# A nanobody against a HigA family antidote protein

The target is a HigA family addiction module antidote protein.

Target sequence: MLQHAAHPGEVLKDELEELGITPTELARQIDVPANRMSQIIQGKRSITGDTALRLGHWFKTDPQFWMNLQAQFDLVAAQETAGETIQALPTRPTEQGASTQPR

Starting nanobody, numbered sequentially along the chain: QVQLVESGGGLVQPGGSLRLSCAASGFTVGFSLMTWVRQAPGKGPEWIAVIDYLGNTKRTDSTKGRFTISRDNAKNTLYLQMTSLKPEDTALYYCAKLHMLTGRIRYRGPGTQVTVSS

The two are predicted to dock like this:
Amino acid sequence: MLQHAAHPGEVLKDELEELGITPTELARQIDVPANRMSQIIQGKRSITGDTALRLGHWFKTDPQFWMNLQAQFDLVAAQETAGETIQALPTRPTEQGASTQPR
Amino acid sequence: QVQLVESGGGLVQPGGSLRLSCAASGFTVGFSLMTWVRQAPGKGPEWIAVIDYLGNTKRTDSTKGRFTISRDNAKNTLYLQMTSLKPEDTALYYCAKLHMLTGRIRYRGPGTQVTVSS
Repeated sequence: MLQHAAHPGEVLKDELEELGITPTELARQIDVPANRMSQIIQGKRSITGDTALRLGHWFKTDPQFWMNLQAQFDLVAAQETAGETIQALPTRPTEQGASTQPR
Repeated sequence: QVQLVESGGGLVQPGGSLRLSCAASGFTVGFSLMTWVRQAPGKGPEWIAVIDYLGNTKRTDSTKGRFTISRDNAKNTLYLQMTSLKPEDTALYYCAKLHMLTGRIRYRGPGTQVTVSS
């Protein structure tokens, strides 16, 4: 089963709908261009550290929350696109003399 | 379409154990804020435990550490391991997906009955 990580914009949209606030109004309140907010909500633009700080302030929550969601989305998306190719790449060499089963 | 389906309830003697399951479809449990809630007849709902998208858990003090929330992301399934069951644990148990910031229920299942009786 393929896992789907929600884009942080999906999470933001859901939370704003629960609060009854439009993305345009949020953008105005946190001083972010409305077009940029729209792109984030549509999943077309990543949340940056600056935007995460502004959202964290507005929501009164740790801005790391938004950065974690973005990182998780990016990793899942990369896995879906290139995961098999990456798994076929070499890993760093094992240190000479080391053993995976010493006893 | 989002669905949550609980199972694993039933009749159990005091001191017994049960593991409740919550099979989810239409979203990924491992990237969600998930909870177990119980409701006894004539009483309000009582949250039991929550697990966040990072795997951190929190649980109510009222169960004195007897209930543990967990998940299996490969099966897209949430669990509640219940031990040392008491008659006061008799309730309808349901899982829910919460809004990640407000913590309000966004989706819930129909629940599975747990009855603890001699």

Every structure and outcome here is a model's prediction, and none has been checked by experiment.

## The three CDR loops

Q: The binder's Thr28 hydrogen-bonds to the backbone of target His4. Its Met100 and Leu101 together cover target Val11, Phe59, Phe65 and Trp66, and both backbones bond to target Glu15. Is predicted binding preserved with aspartate in place of Thr28, isoleucine in place of Met100 and glutamine in place of Leu101?

A: No, it's greatly reduced, so the starting design remains the baseline, the best design so far. The mutant has no reliable pose from which to read contacts. Polar glutamine may suit the aromatic patch poorly, but the three effects cannot be separated.

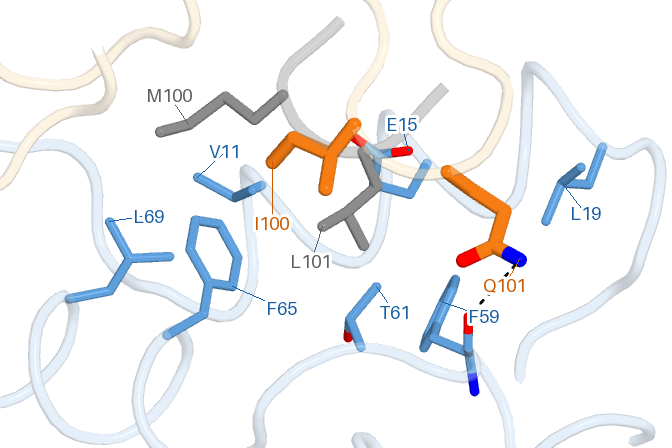
Glutamine in place of Leu101 and isoleucine in place of Met100 near target Val11, Glu15, Phe59 and Phe65, with old side chains gray, new ones orange and target residues blue. Each close-up shows one of several predicted models, with close polar atoms joined by dashes; a bond that most other predictions lack is treated as absent in the text.

Q: Binder Tyr53 lies against target Phe65, Asn68 and Leu69, while binder Thr102 meets target Glu15, Glu18 and Leu19. What would you anticipate from proline in place of Tyr53, leucine in place of Thr102 and serine in place of Thr28, the partner of target His4?

A: A predicted decline, with the binder's placement uncertain. Serine keeps a hydroxyl, whereas proline and leucine change the chemistry more, but no one mutation can be blamed.

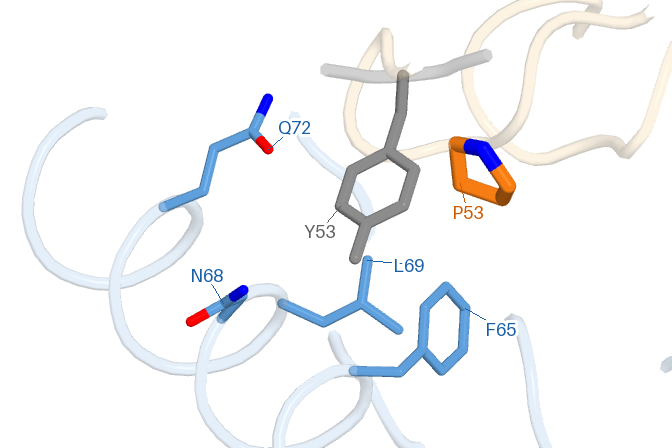
Proline in place of Tyr53, beside target Phe65, Asn68, Leu69 and Gln72.

Q: Binder Thr28 and Phe31 both touch target His4, and binder Arg106 forms a salt bridge with target Asp14. Do glutamine in place of Thr28, leucine in place of Phe31 and tyrosine in place of Arg106 together strengthen, weaken or preserve binding?

A: They weaken it sharply, by the model's estimate, and leave no dependable pose. Losing a charge pair and an aromatic contact could both contribute.

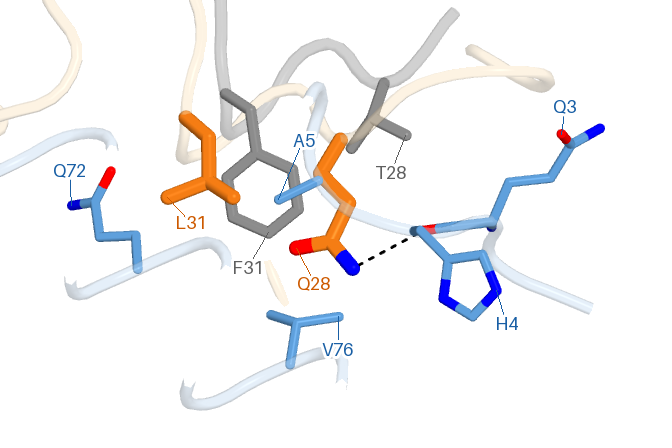
Leucine in place of Phe31 and glutamine in place of Thr28, near target His4, Ala5, Gln72 and Val76.

## Contacts with the target's helices and N-terminus

Q: His99 in the binder's CDR3 rests against target Glu18 and hydrogen-bonds to it. Is binding preserved with serine in place of His99?

A: No, predicted binding is reduced, and the new contacts are uncertain. Serine is probably too short to reach the carboxylate as histidine does in the starting pose.

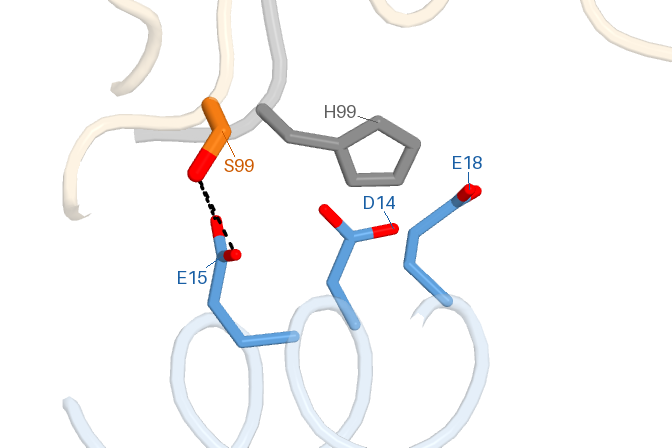
Serine in place of His99, near target Asp14, Glu15 and Glu18.

Q: Binder Thr28 and Phe31 meet the target around His4, and binder Thr102 lies on target Glu18 and Leu19. What would you expect from serine in place of Thr28, arginine in place of Phe31 and phenylalanine in place of Thr102?

A: A decline in computed binding. Without a trustworthy pose, the added charge at position 31 and bulk at 102 are only possible causes.

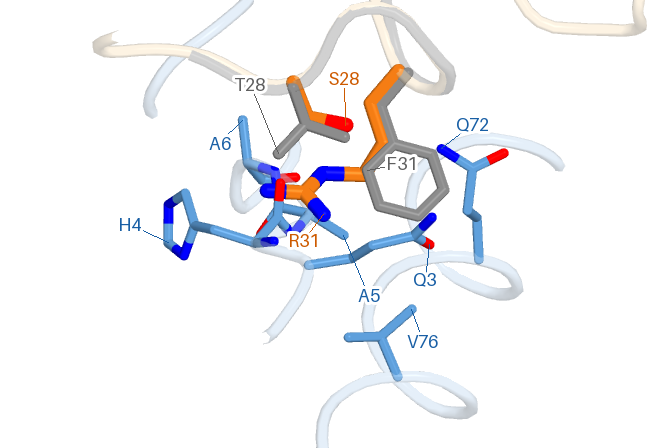
Arginine in place of Phe31 and serine in place of Thr28, overlaid on the baseline's pose near target His4, Ala5, Gln72 and Val76.

Q: Phe31 in the binder's CDR1 sits between the target's loop residues His4 and Ala5 and its helical Gln72 and Val76. What is your best estimate for aspartate in place of Phe31?

A: It weakens binding, by this prediction, and no clear pose emerges. A short carboxylate probably cannot replace the ring's packing in this arrangement.

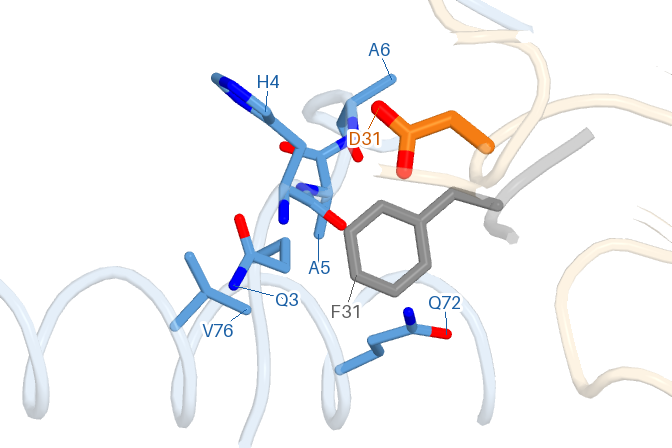
Aspartate in place of Phe31, near target His4, Ala5, Gln72 and Val76.

Q: Tyr53 in the binder's CDR2 covers target Phe65 and Leu69 and hydrogen-bonds to target Asn68. Is binding preserved with arginine in place of Tyr53?

A: No, it's predicted to fall steeply. The mutant cannot be placed reliably, but a flexible, charged side chain seems a poor match for this largely nonpolar surface.

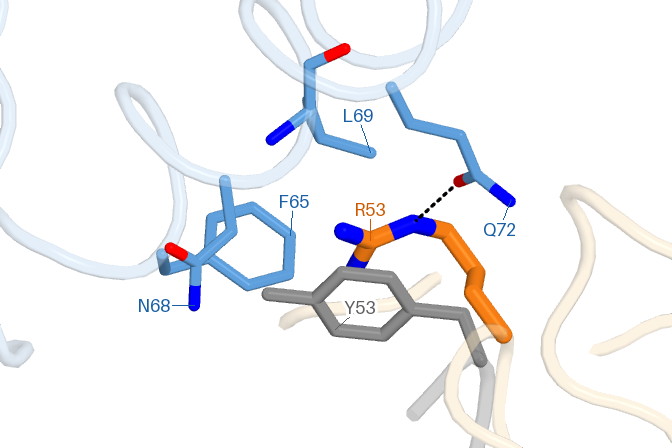
Arginine in place of Tyr53, beside target Phe65, Asn68, Leu69 and Gln72.

Q: Binder Leu101 nestles against target Glu15, Phe59, Phe65 and Trp66. If you tried asparagine in place of Leu101, what would you anticipate?

A: A predicted decline, with no settled pose. Asparagine is close to leucine in size, so its polarity among the aromatic rings is the likelier problem.

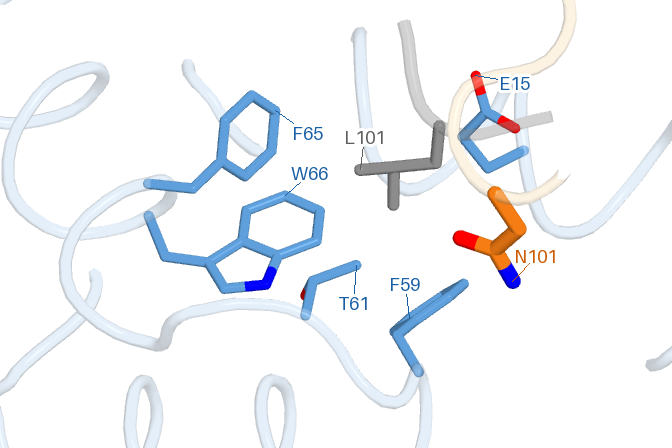
Asparagine in place of Leu101, near target Glu15, Phe59, Phe65 and Trp66.

Q: Does isoleucine in place of Tyr53, the binder's contact with target Phe65, Asn68 and Leu69, strengthen, weaken or preserve binding?

A: It weakens it greatly, by the computed estimate. The new contacts are unknown, but hydrophobicity alone apparently cannot replace tyrosine's flat ring and hydrogen bond in the starting pose.

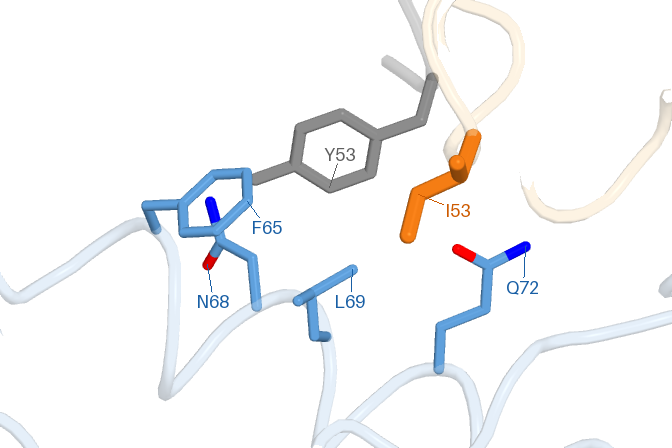
Isoleucine in place of Tyr53, beside target Phe65, Asn68, Leu69 and Gln72.

Q: Is binding preserved with arginine in place of Phe31, whose ring touches target His4, Ala5, Gln72 and Val76?

A: No, modelled binding is much reduced, and the pose is unresolved. None of the ring's partners is acidic, so arginine may lose packing without gaining a salt bridge.

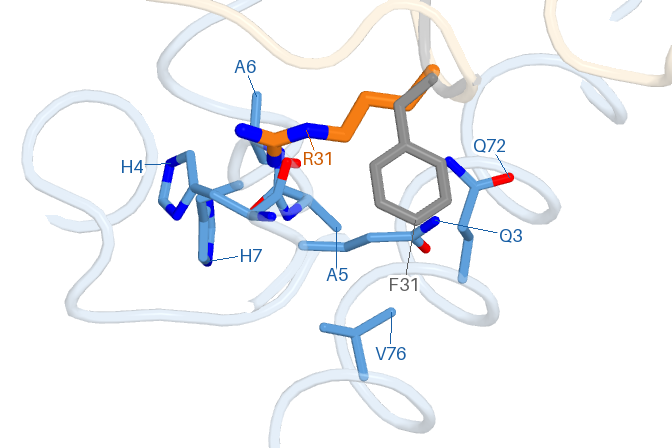
Arginine in place of Phe31, overlaid on the baseline's pose near target His4, Ala5, Gln72 and Val76.

Q: What would you anticipate from glutamate in place of Phe31, at that same site between target Ala5 and Val76?

A: A large predicted decline, again without a credible pose. Along with aspartate and arginine, this suggests that the starting arrangement prefers the ring to a charge of either sign.

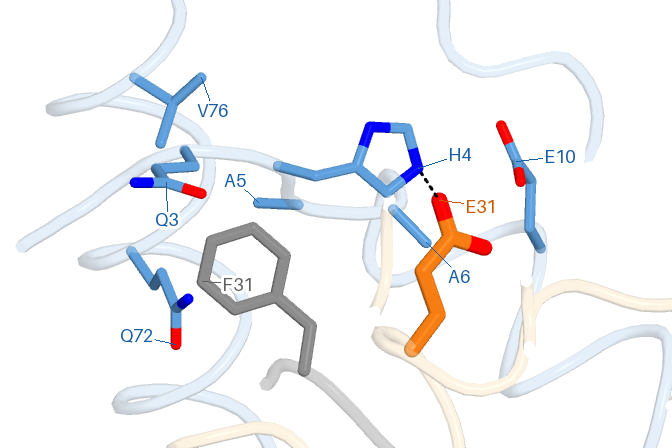
Glutamate in place of Phe31, near target His4, Ala5, Glu10, Gln72 and Val76.

Q: Binder Met100 touches target Val11 and Phe65, and its backbone bonds to target Glu15. Could you estimate the effect of isoleucine in place of Met100 alone?

A: It weakens predicted binding severely. No reliable structure shows why, though isoleucine branches next to the backbone and may not fit where flexible methionine does.

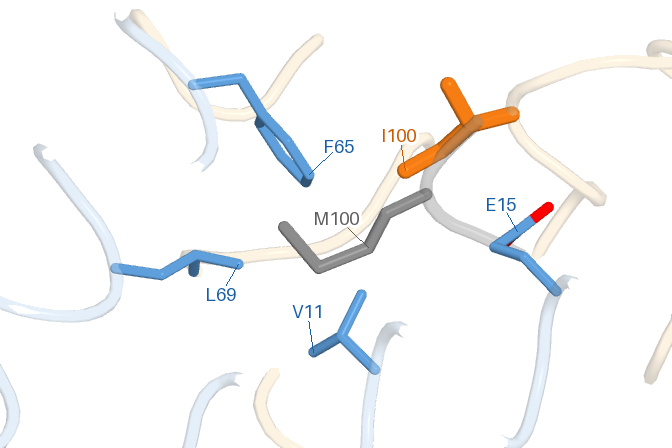
Isoleucine in place of Met100, near target Val11, Glu15, Phe65 and Leu69.

## CDR2 and the other loops

Q: Binder Thr28, Tyr53 and Arg106 make polar contacts with target His4, Asn68 and Asp14, respectively. Is binding preserved with arginine in place of Thr28, histidine in place of Tyr53 and leucine in place of Arg106?

A: No, it's predicted to be far weaker. All three polar contacts may be disturbed, but the pose is too uncertain to tell.

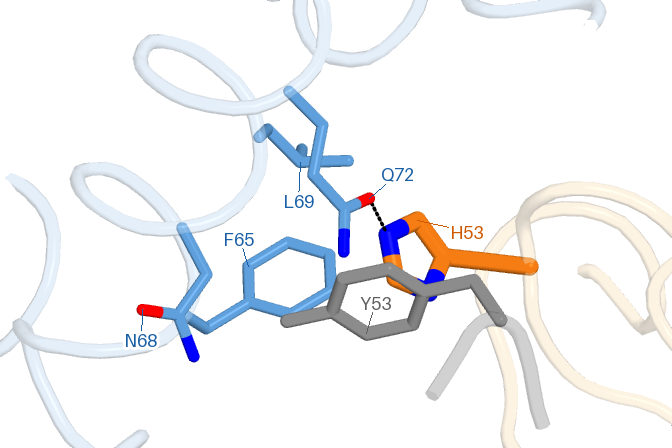
Histidine in place of Tyr53, beside target Phe65, Asn68, Leu69 and Gln72.

Q: Binder Tyr53 and Leu101 both lean on target Phe65, and binder His99 bonds to target Glu18. What would you anticipate from proline in place of Tyr53, serine in place of His99 and phenylalanine in place of Leu101?

A: A predicted improvement, and all three mutations enter the baseline. The binder shifts: Pro53 meets target Val11, Ser99 only grazes target Glu15 and Glu18, and Phe101 lies against target Glu15, Phe59, Thr61, Phe65 and Trp66.

Binder Leu54 now reaches target Phe65, and binder Phe31 leaves target Gln72 for Ala6 and Glu10. The hydrogen bonds from binder Thr28 and Thr102 are lost. Phenylalanine plausibly suits the aromatic patch, but the credit belongs to the combination, especially since Ser99 is unfavorable alone.

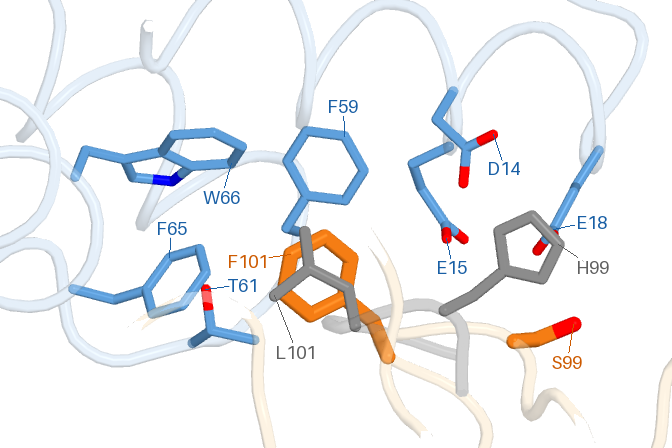
Phenylalanine in place of Leu101 and serine in place of His99, near target Glu15, Glu18, Phe59, Phe65 and Trp66.

## CDR1 and the target's N-terminal loop

Q: With binder Phe31 now against target Ala6 and Glu10, does aspartate in place of Phe31 strengthen, weaken or preserve binding?

A: It strengthens it, by the model's estimate, and is carried forward. Asp31 hydrogen-bonds to the backbone of target His7. Binder Asn73 also gains contact with target His4, and binder Arg106 forms a salt bridge with target Asp14. The same mutation harms the starting design, so the shifted pose probably supplies a backbone partner that the carboxylate otherwise lacks.

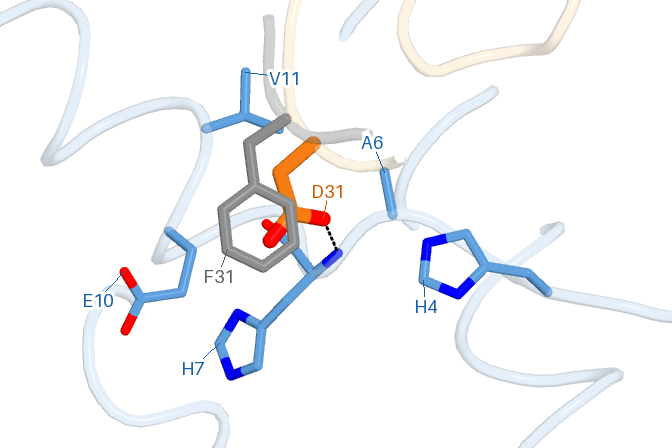
Aspartate in place of Phe31, near target Ala6, His7, Glu10 and Val11.

Q: Binder Gly30 only brushes target His4 and Ala6. Is binding preserved with isoleucine in place of Gly30?

A: Preserved and improved, in the prediction, so Ile30 joins the baseline. It rests on target His4 and Ala5, likely filling space that glycine, with no side chain, leaves empty.

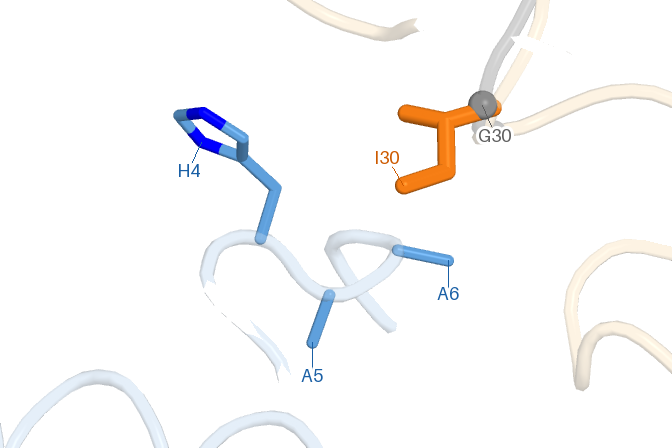
Isoleucine in place of Gly30, beside target His4, Ala5 and Ala6.

Q: If you tried phenylalanine in place of Ile30, which covers target His4 and Ala5, what would you expect?

A: Essentially no predicted change, and the baseline keeps isoleucine. The ring packs against target His4 alone, so its extra size seems to add nothing.

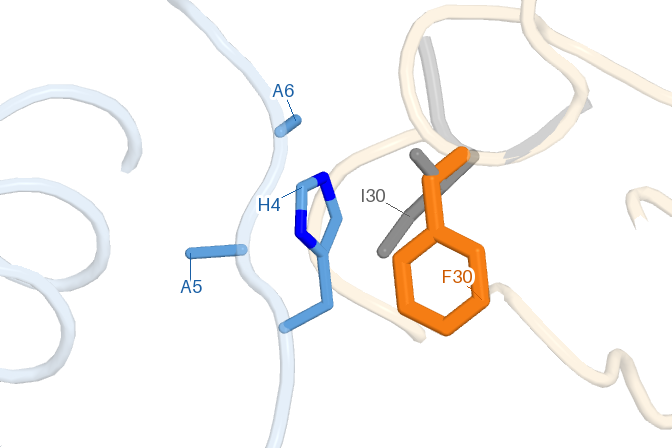
Phenylalanine in place of Ile30, beside target His4, Ala5 and Ala6.

## CDR3 and the target's acidic helix

Q: Binder Met100 now lies against target Glu15 and bonds to it through the backbone. What is your best estimate for glutamate in place of Met100?

A: It weakens predicted binding, so methionine stays. Glu100 keeps both contacts and also touches target Phe65, so lost contacts do not explain the result. Repulsion from target Glu15 may.

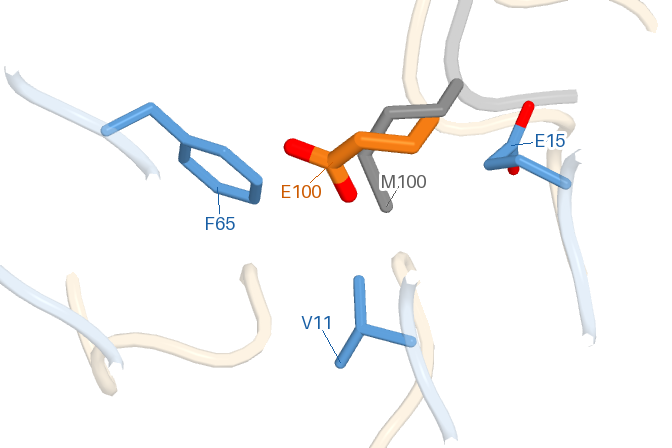
Glutamate in place of Met100, near target Val11, Glu15 and Phe65.

Q: Binder Ser99 skims target Glu15 and Glu18, binder Phe101 meets target Glu15, Phe59 and Thr61, and binder Arg106 now pairs with target Glu18. Is binding preserved with proline in place of Ser99, methionine in place of Phe101 and glycine in place of Arg106?

A: No, computed binding drops sharply, and the baseline stands. Pro99 touches target Glu18, while Met101 keeps the ring's partners and adds target Trp66 and a backbone bond to Glu15. Gly106 loses the salt bridge to target Glu18, though binder Lys97 gains one. These contacts hardly explain so large a drop; proline and glycine may alter the loop's conformational preferences.

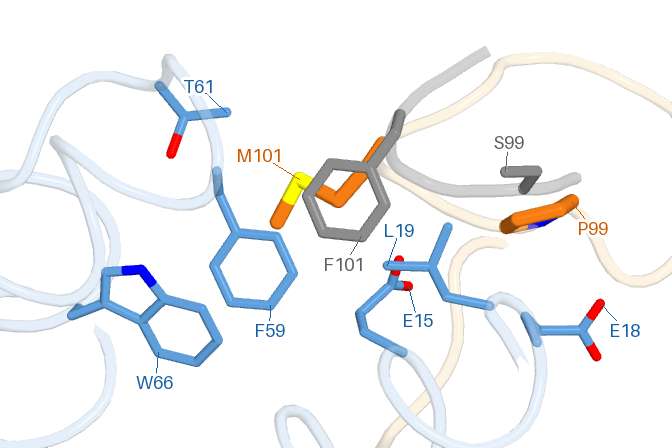
Methionine in place of Phe101 and proline in place of Ser99, near target Glu15, Glu18, Phe59, Thr61 and Trp66.

## The interface as a whole

The best design carries Ile30, Asp31, Pro53, Ser99 and Phe101. It is predicted to bind far better than the start, with moderate confidence in the modelled interface.

Its sequence: QVQLVESGGGLVQPGGSLRLSCAASGFTVIDSLMTWVRQAPGKGPEWIAVIDPLGNTKRTDSTKGRFTISRDNAKNTLYLQMTSLKPEDTALYYCAKLSMFTGRIRYRGPGTQVTVSS

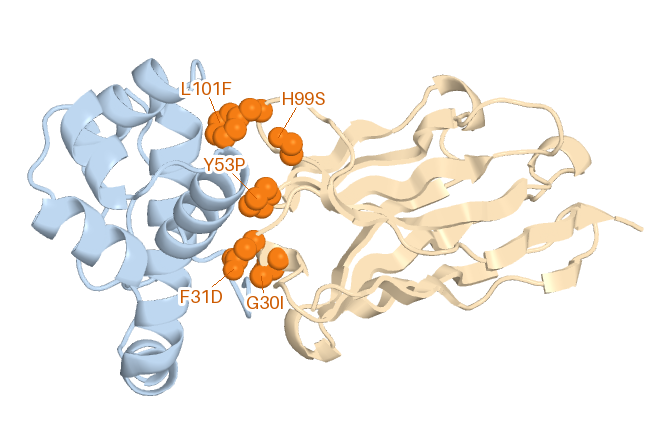
The final complex, with the target pale blue, the binder pale orange and side chains that differ from the start as orange spheres.

At the target's N-terminal loop, the predictions favor a hydrophobic side chain at binder position 30, with isoleucine and phenylalanine about equal. They favor aspartate at 31 for the backbone of target His7, but only in the shifted pose. That pose arrives with Pro53, Ser99 and Phe101 together, so these are best treated as a set. It puts binder Pro53 on target Val11, and binder Leu54 on target Phe65, Asn68, Leu69 and Gln72.

In CDR3, the predictions favor methionine at 100, with its backbone bonded to target Glu15, and a large nonpolar residue at 101 beside target Phe59. Positive charges complement the acidic helix, with binder Lys97 and Arg106 pairing with target Asp14 and Glu18, although no mutant isolates either. The predictions disfavor isoleucine or glutamate at 100, a polar amide at 101 and, in the starting pose, a charged replacement for the ring at 31 or 53.